# Tuning a nanobody against bacterial spermidine synthase

The target is bacterial spermidine synthase: MKKSFDHVLTESGFTILNFMEHFFQPQGYTAIWLLGESHFALHTFPEENKTYIELSSCNEQMYDLFIKLIKLPVLKES

The starting nanobody, numbered sequentially along its chain, is: EVQLVESGGGVVQPGGSLRLSCAASGFTLNDYYMYWYRQAAGIERELIAAILTDGEKNYVDSVKGRFTISRDNSENTMYLQMNSLRAEDTGLYYCARMKGSRSDGRARFIIIWGQGTLVTVSS

Folding the sequences together gives this model.
Amino acid sequence: MKKSFDHVLTESGFTILNFMEHFFQPQGYTAIWLLGESHFALHTFPEENKTYIELSSCNEQMYDLFIKLIKLPVLKES
Amino acid sequence: EVQLVESGGGVVQPGGSLRLSCAASGFTLNDYYMYWYRQAAGIERELIAAILTDGEKNYVDSVKGRFTISRDNSENTMYLQMNSLRAEDTGLYYCARMKGSRSDGRARFIIIWGQGTLVTVSS
Repeated sequence: MKKSFDHVLTESGFTILNFMEHFFQPQGYTAIWLLGESHFALHTFPEENKTYIELSSCNEQMYDLFIKLIKLPVLKES
Repeated sequence: EVQLVESGGGVVQPGGSLRLSCAASGFTLNDYYMYWYRQAAGIERELIAAILTDGEKNYVDSVKGRFTISRDNSENTMYLQMNSLRAEDTGLYYCARMKGSRSDGRARFIIIWGQGTLVTVSS
């Protein structure tokens, strides 16, 4: 999922300034991307079969493009 | 209670076919963007196909022309028809629903997953 969201963020025009992640025991993953005047967060709760994502951004153009791209997920060549 | 239950996985030879099902309960499947993901051992879960609320379908290049996503609104069920299966298609297949909201420069999405169904392609 990190690679997929890296692509969606950069395709939306965001510059990824930093990235932090943590893997919980026995399960669960959280990650934060620091963007220019923005952030993106990912939190998984496998025990509930849920993943939460959030984008907060002051840049409406990049924000709107992100929303469009997340609905049509970034496709990878294999 | 929102629930997704995958079925139809199994063992198949290369070149074979399988049809996966994703039965949805607690919501109307057609009102949401719906997805198929797969996860091979040691790899992160990857999107492979999507069906949007307007019926538009999207596929990753590695399955395009071989896999078909579809839905049956009367049975509240999504399908993945997998043809010309290859060894690299082996993995755990998940269906997923994405729901989100957008307000004041903040977008939040919740992805609900099924339990997965195992597809093994072996010669």

All structures and binding effects here are computed by a model rather than measured.

## CDR3 along the target's strand and helix

Q: What is the predicted binding outcome of design 1, p.Gly105Tyr?

A: An improvement, so it becomes the best design so far. In CDR3, the third binding loop, Tyr105 keeps glycine's backbone hydrogen bond to target Ser57, while binder Arg102 gains contact with target Ile67. The ring has no steady partner that would explain the benefit.

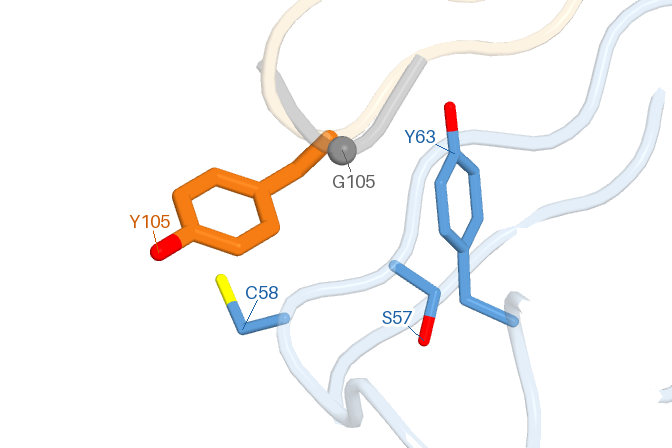
The p.Gly105Tyr substitution, old residue in gray and new in orange, with target Ser57, Cys58 and Tyr63 in blue. These views use one predicted model apiece and draw its polar contacts as dashes; some don't hold up in repeat predictions, and the text doesn't count them.

Q: Does adding p.Phe109Trp in design 2 hurt or help modelled binding?

A: It helps, and is carried forward. Both residues pair backbones with target Ile53 and lie against Ile53, Ile67 and Ile70. Tryptophan gives up target Lys71 but reaches Leu55 and Phe66, suggesting that its larger ring better fills the hydrophobic groove between strand and helix.

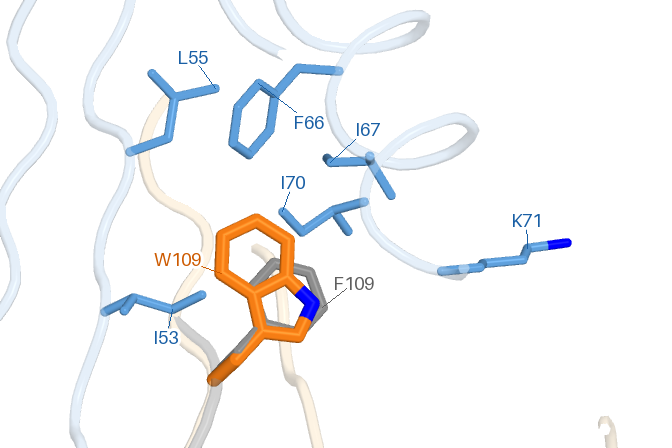
The p.Phe109Trp substitution among target Ile53, Leu55, Phe66, Ile67, Ile70 and Lys71.

Q: Does design 3, p.Asp104Trp/p.Ile111Leu, reduce predicted affinity relative to the best design so far?

A: Yes, greatly, and it is discarded. Binder position 104 still only grazes target Tyr63, and position 111 keeps its backbone bond to target Thr51. The contacts explain neither the loss nor which substitution causes it.

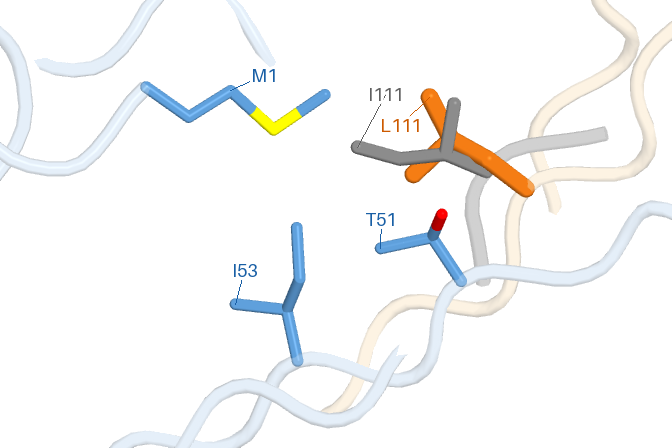
The p.Ile111Leu substitution with target Met1, Thr51 and Ile53.

Q: What happens to binding when design 4 carries p.Tyr35Phe/p.Ala107Val?

A: It is predicted to deteriorate, so neither stays. Without its hydroxyl, CDR1 residue 35 loses a hydrogen bond to the target's Lys71 backbone and rests on Pro73 instead. Binder Val107 adds packing against target Leu55, but binder Arg108 loses its salt bridge to target Glu54. Either substitution could be responsible.

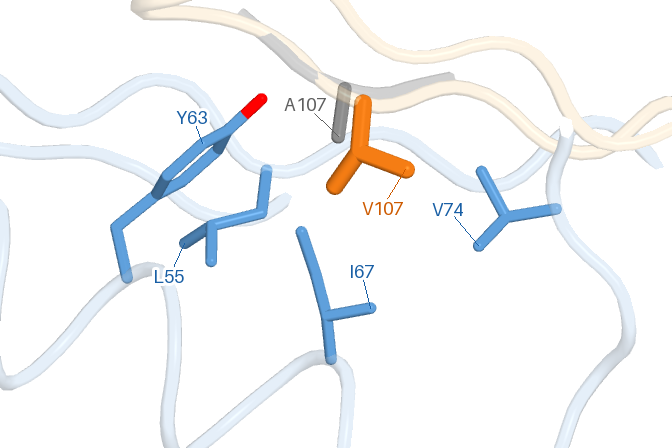
The p.Ala107Val substitution with target Leu55, Tyr63, Ile67 and Val74.

Q: Is design 5, p.Arg106His, predicted to be a better, worse or equivalent binder?

A: A far worse one, so arginine stays. The backbone bond to target Tyr63 survives, but the packing and salt bridge with Glu54 vanish. Histidine, shorter and mostly uncharged, seems unable to engage that carboxylate.

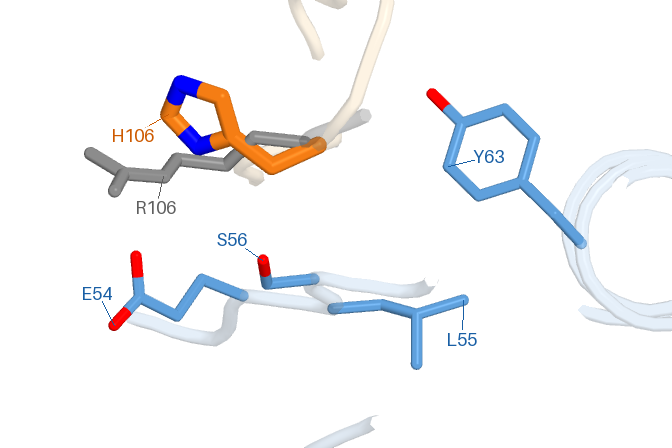
The p.Arg106His substitution with target Glu54, Leu55, Ser56 and Tyr63.

Q: What is the computed binding outcome of design 6, p.Ser103Phe?

A: A large reduction, and it is dropped. Binder Ser103 hydrogen-bonds through its backbone to target Tyr63, whereas phenylalanine finds no lasting contact. A bulky ring may disturb this part of the loop.

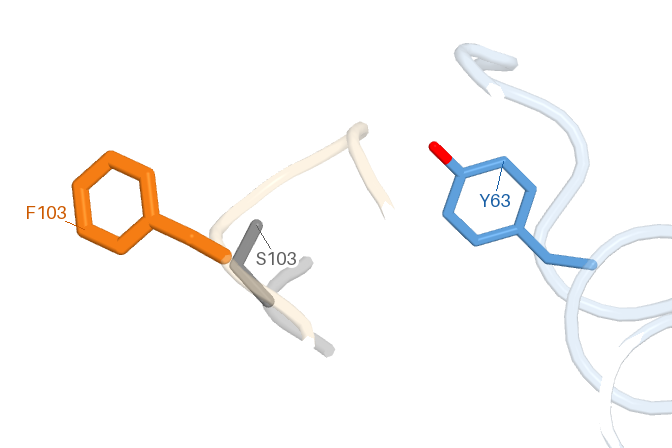
The p.Ser103Phe substitution with target Tyr63.

Q: Does p.Arg106Tyr in design 7 hurt or help predicted binding?

A: Neither, so arginine is retained. Tyrosine replaces the salt bridge to target Glu54 with a hydrogen bond and lies against Glu54 and Ser56. Binder Arg108 loses its own bridge too. Set beside histidine, this suggests that engaging Glu54 matters more than carrying a positive charge.

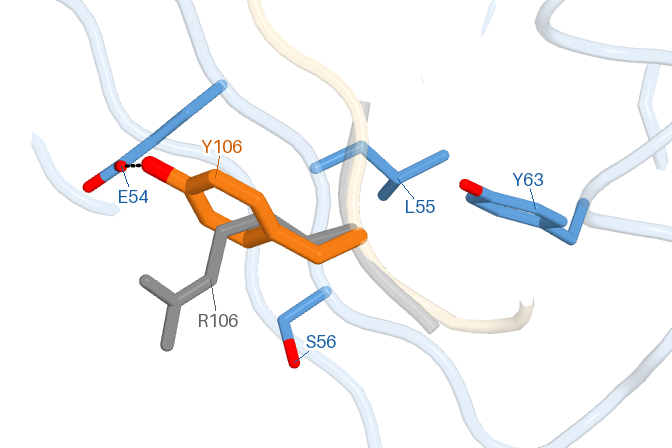
The p.Arg106Tyr substitution with target Glu54, Leu55, Ser56 and Tyr63.

## CDR2 and the middle of CDR3

Q: Does design 8, p.Asn58Thr/p.Trp109Phe, reduce modelled affinity?

A: Yes, sharply, and neither is kept. CDR2 residue 58 moves its contact from target Leu72 to Pro73, and binder Phe109 loses target Leu55 and Phe66. Design 2 implicates the smaller ring, although threonine's share is unknown.

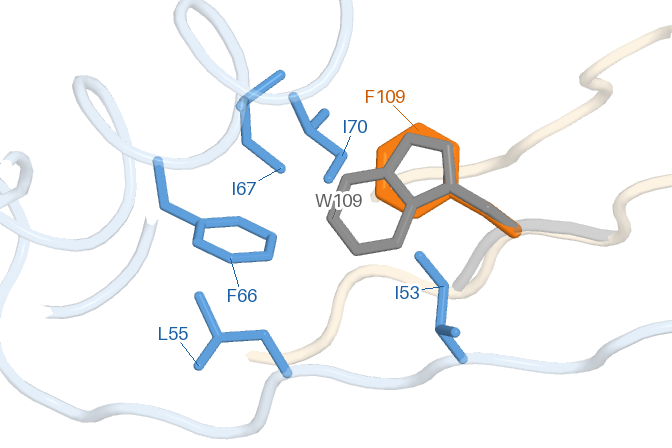
The p.Trp109Phe substitution among target Ile53, Leu55, Phe66, Ile67 and Ile70.

Q: What happens to binding when design 9 carries p.Leu52Ile/p.Ala107Gln?

A: It is expected to deteriorate badly, so both are dropped. CDR2 residue 52 loses its faint contact with target Leu72. Binder Gln107 keeps alanine's contacts, while target Tyr63 trades a hydrogen bond with binder Ser103 for one with binder Arg102. Glutamine may crowd the loop, but its effect is not isolated.

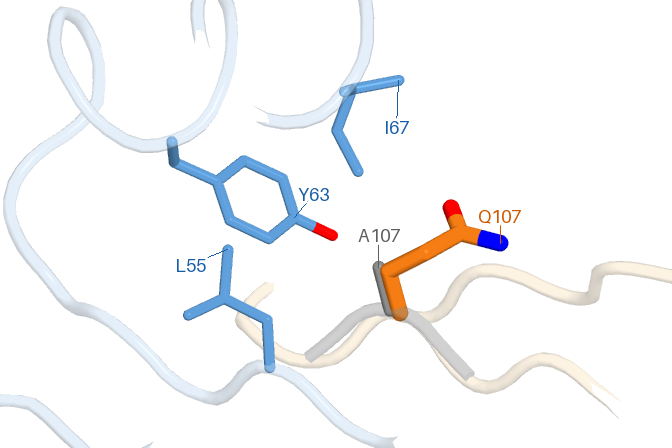
The p.Ala107Gln substitution with target Leu55, Tyr63 and Ile67.

Q: Is design 10, p.Trp109Val, modelled as a better, worse or equivalent binder?

A: A much worse one, so tryptophan stays. Valine holds target Ile53 and picks up Leu72 but loses Leu55, Phe66, Ile67 and Ile70. It is probably too small to span the groove.

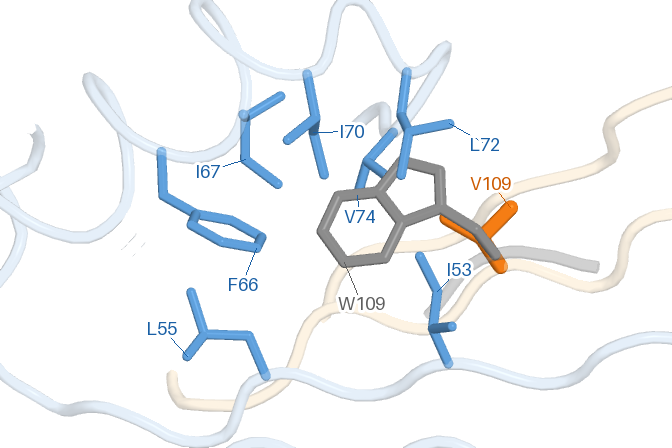
The p.Trp109Val substitution among target Ile53, Leu55, Phe66, Ile67, Ile70 and Leu72.

Q: What is the predicted binding outcome of design 11, p.Trp109Leu?

A: A large reduction, and it is set aside. Leucine preserves the backbone bond to target Ile53, yet its side chain meets only Ile70. Hydrophobicity apparently cannot make up for the missing ring surface.

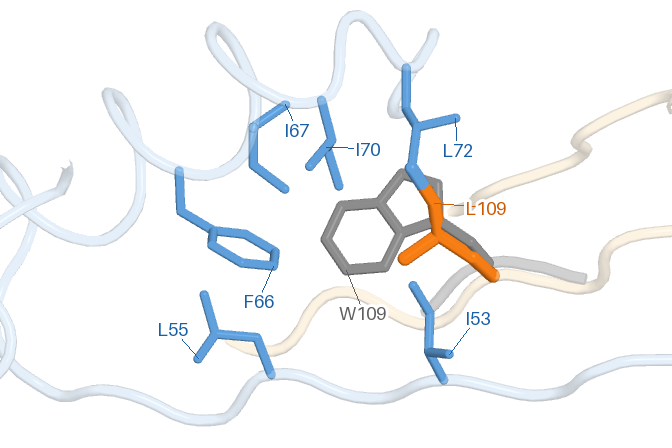
The p.Trp109Leu substitution among target Ile53, Leu55, Phe66, Ile67 and Ile70.

Q: Does p.Ser103Gly/p.Ile110Val in design 12 hurt or help computed binding?

A: It helps, giving a new best design so far. Binder Gly103 maintains the backbone bond to target Tyr63, and binder Val110 touches target Lys50 as well as Tyr52. Glycine may ease the loop's turn, and valine generally suits strands, but neither can be credited alone.

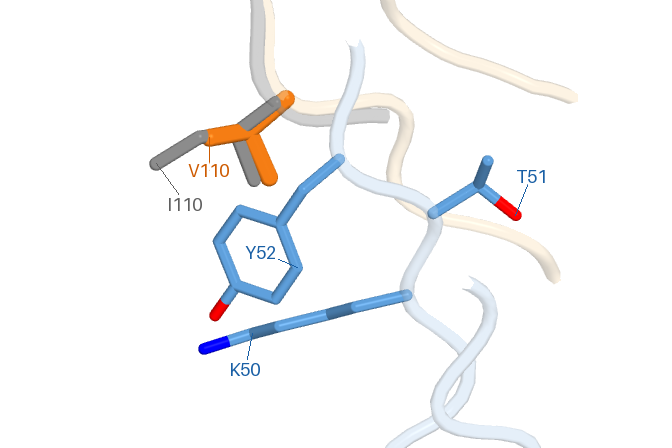
The p.Ile110Val substitution with target Lys50, Thr51 and Tyr52.

Q: Does design 13, p.Gly103Tyr/p.Trp109Phe, reduce predicted affinity?

A: Yes, by a wide margin, so it is discarded. Binder Tyr103 loses the bond to target Tyr63, and Phe109 again misses target Leu55 and Phe66. New contacts from binder Tyr105 to target Glu60 and Tyr63 do not compensate. Both substitutions echo earlier losses, so both may contribute.

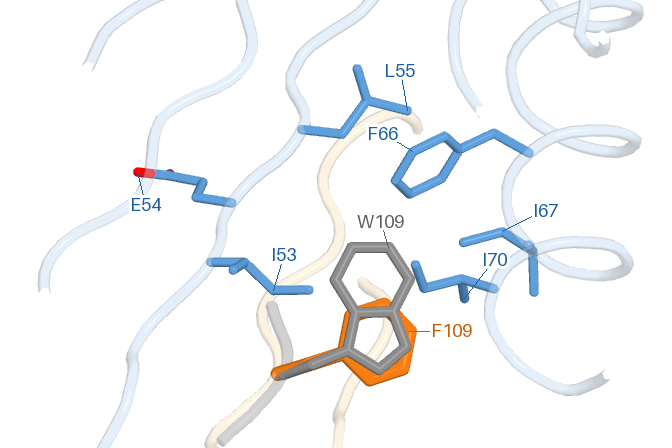
The p.Trp109Phe substitution among target Ile53, Glu54, Leu55, Phe66, Ile67 and Ile70.

## CDR1 and the CDR3 turn and strand

Q: What happens to binding when design 14 carries p.Asp104Pro/p.Tyr105Leu?

A: It is predicted to fall steeply, and neither is kept. The light touch on target Tyr63 and the backbone bond to Ser57 persist, while binder framework residue Arg45 loses its backbone bond to target Met1. The local contacts offer no explanation.

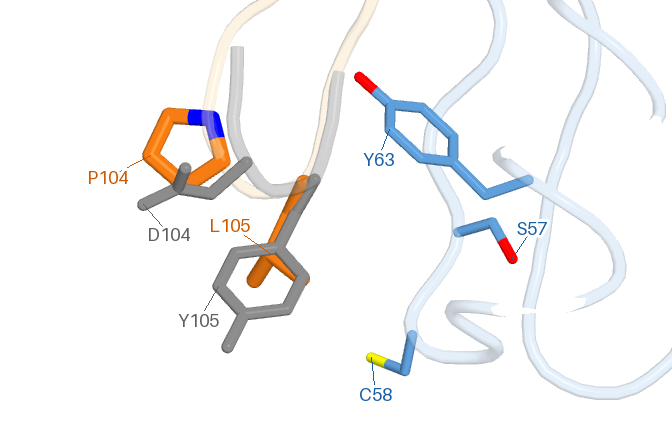
The p.Asp104Pro/p.Tyr105Leu substitutions with target Ser57, Cys58 and Tyr63.

Q: Is design 15, p.Tyr33Asp, expected to be a better, worse or equivalent binder?

A: A worse one, so tyrosine stays. This CDR1 residue switches from target Lys71 to Pro73, and binder Tyr35 loses its bond to the Lys71 backbone. New contacts, including binder Gly100 with target Leu75, do not offset the loss. An aromatic ring may suit lysine's long carbon chain better than a short acid does.

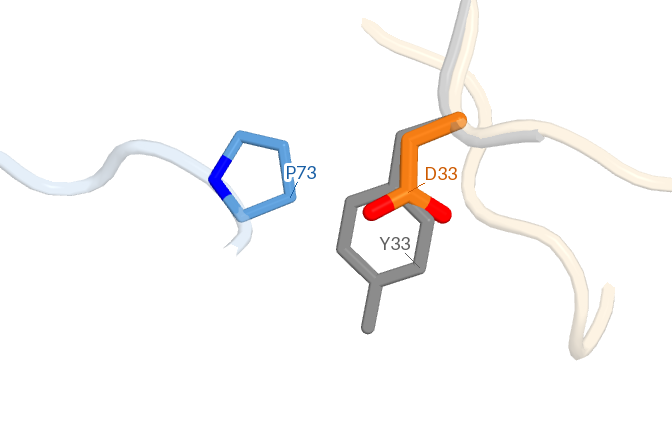
The p.Tyr33Asp substitution with target Pro73, the old binder overlaid on the new pose.

Q: What is the modelled binding outcome of design 16, p.Tyr35Ile/p.Tyr105His?

A: A reduction, and both are dropped. Binder Ile35 cannot make tyrosine's hydrogen bond to target Lys71, while binder His105 adds a side-chain bond to the target's Ser57 backbone. The nanobody also shifts on the target, making the two effects hard to separate.

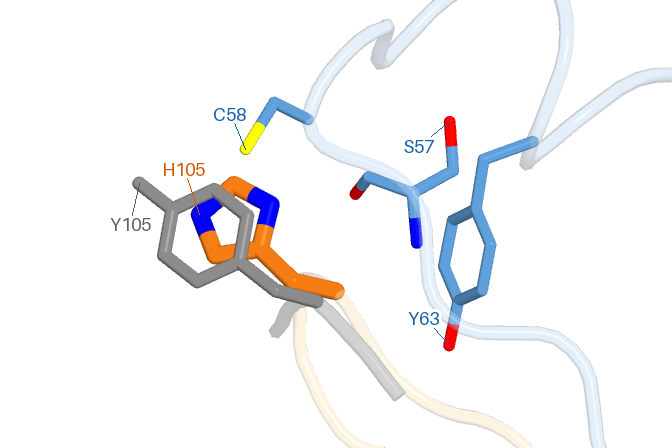
The p.Tyr105His substitution with target Ser57, Cys58 and Tyr63.

Q: Does p.Tyr105Gly in design 17 hurt or help predicted binding?

A: It hurts greatly, so tyrosine remains. The backbone bond to target Ser57 holds, but binder Arg45, Met98 and Gly103 lose contacts with target Met1, Ile70 and Tyr63, respectively. Tyrosine may act indirectly, supporting a loop shape that flexible glycine does not.

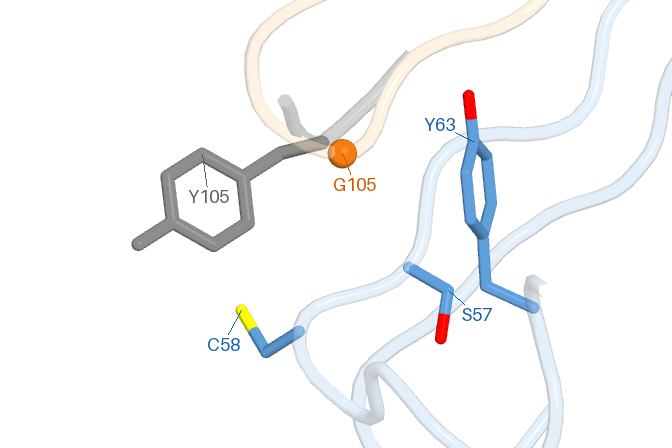
The p.Tyr105Gly substitution with target Ser57, Cys58 and Tyr63.

Q: Does design 18, p.Trp109Ile, reduce computed affinity?

A: Yes, severely, and it is rejected. Isoleucine retains target Ile53 and Ile70 but loses Leu55, Phe66 and Ile67. Like valine and leucine, it probably leaves the groove underfilled.

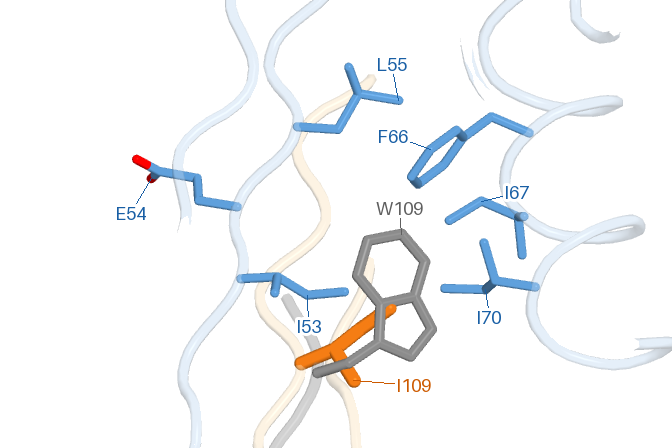
The p.Trp109Ile substitution among target Ile53, Leu55, Phe66, Ile67 and Ile70.

Q: What happens to binding when design 19 carries p.Tyr105Leu?

A: It is predicted to deteriorate sharply, so it is not kept. Leucine adds packing against target Ser57, Cys58, Glu60 and Tyr63, yet binder Tyr35, Asn58 and Met98 lose contacts with target Lys71, Leu72 and Ile70, respectively. Local gains may come at the expense of the overall fit. Leucine alone could thus account for design 14.

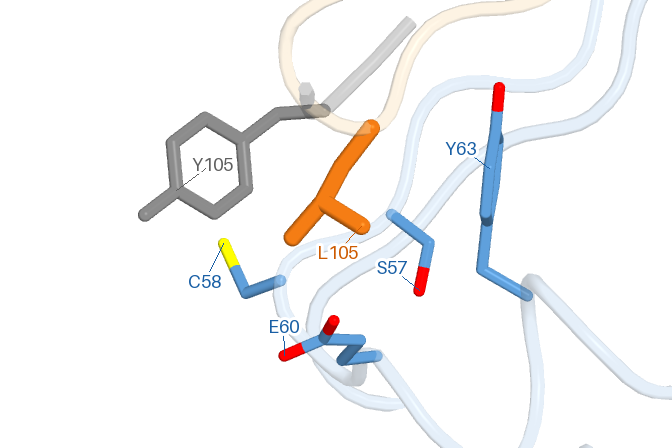
The p.Tyr105Leu substitution with target Ser57, Cys58, Glu60 and Tyr63.

## The whole interface

The best overall is design 12, which carries p.Ser103Gly/p.Gly105Tyr/p.Phe109Trp/p.Ile110Val and is predicted to bind far better than the starting nanobody, with a confidently modelled interface.

Its sequence is: EVQLVESGGGVVQPGGSLRLSCAASGFTLNDYYMYWYRQAAGIERELIAAILTDGEKNYVDSVKGRFTISRDNSENTMYLQMNSLRAEDTGLYYCARMKGSRGDYRARWVIIWGQGTLVTVSS

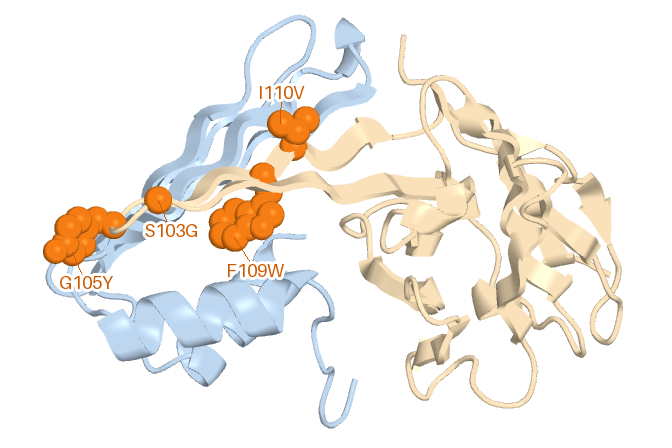
The final complex, with the target pale blue, the binder pale orange and side chains that differ from the start as orange spheres.

The predictions favor a binder whose CDR3 extends the target's sheet. Binder residues 105, 107, 109, 111 and 113 pair backbones with target Ser57, Leu55, Ile53, Thr51 and Asn49, respectively. Many poorer designs keep this pairing, so side chains matter too.

The clearest preference is for tryptophan at binder position 109, where a large aromatic surface spans the groove between strand and helix. Tyrosine is favored at 105, for reasons the contacts leave unclear. Position 106 appears to need a side chain that engages target Glu54, as arginine and tyrosine do. Small residues suit 103, with glycine favored in combination with Val110. In CDR1, the predictions support keeping Tyr33 against target Lys71. They also lean toward binder Tyr35, with its hydrogen-bonding hydroxyl, and compact Ala107, although these are changed only in paired substitutions.

The predictions argue against shrinking binder residue 109, adding bulk at 103, and placing glycine or leucine at 105, histidine at 106 or aspartate at 33.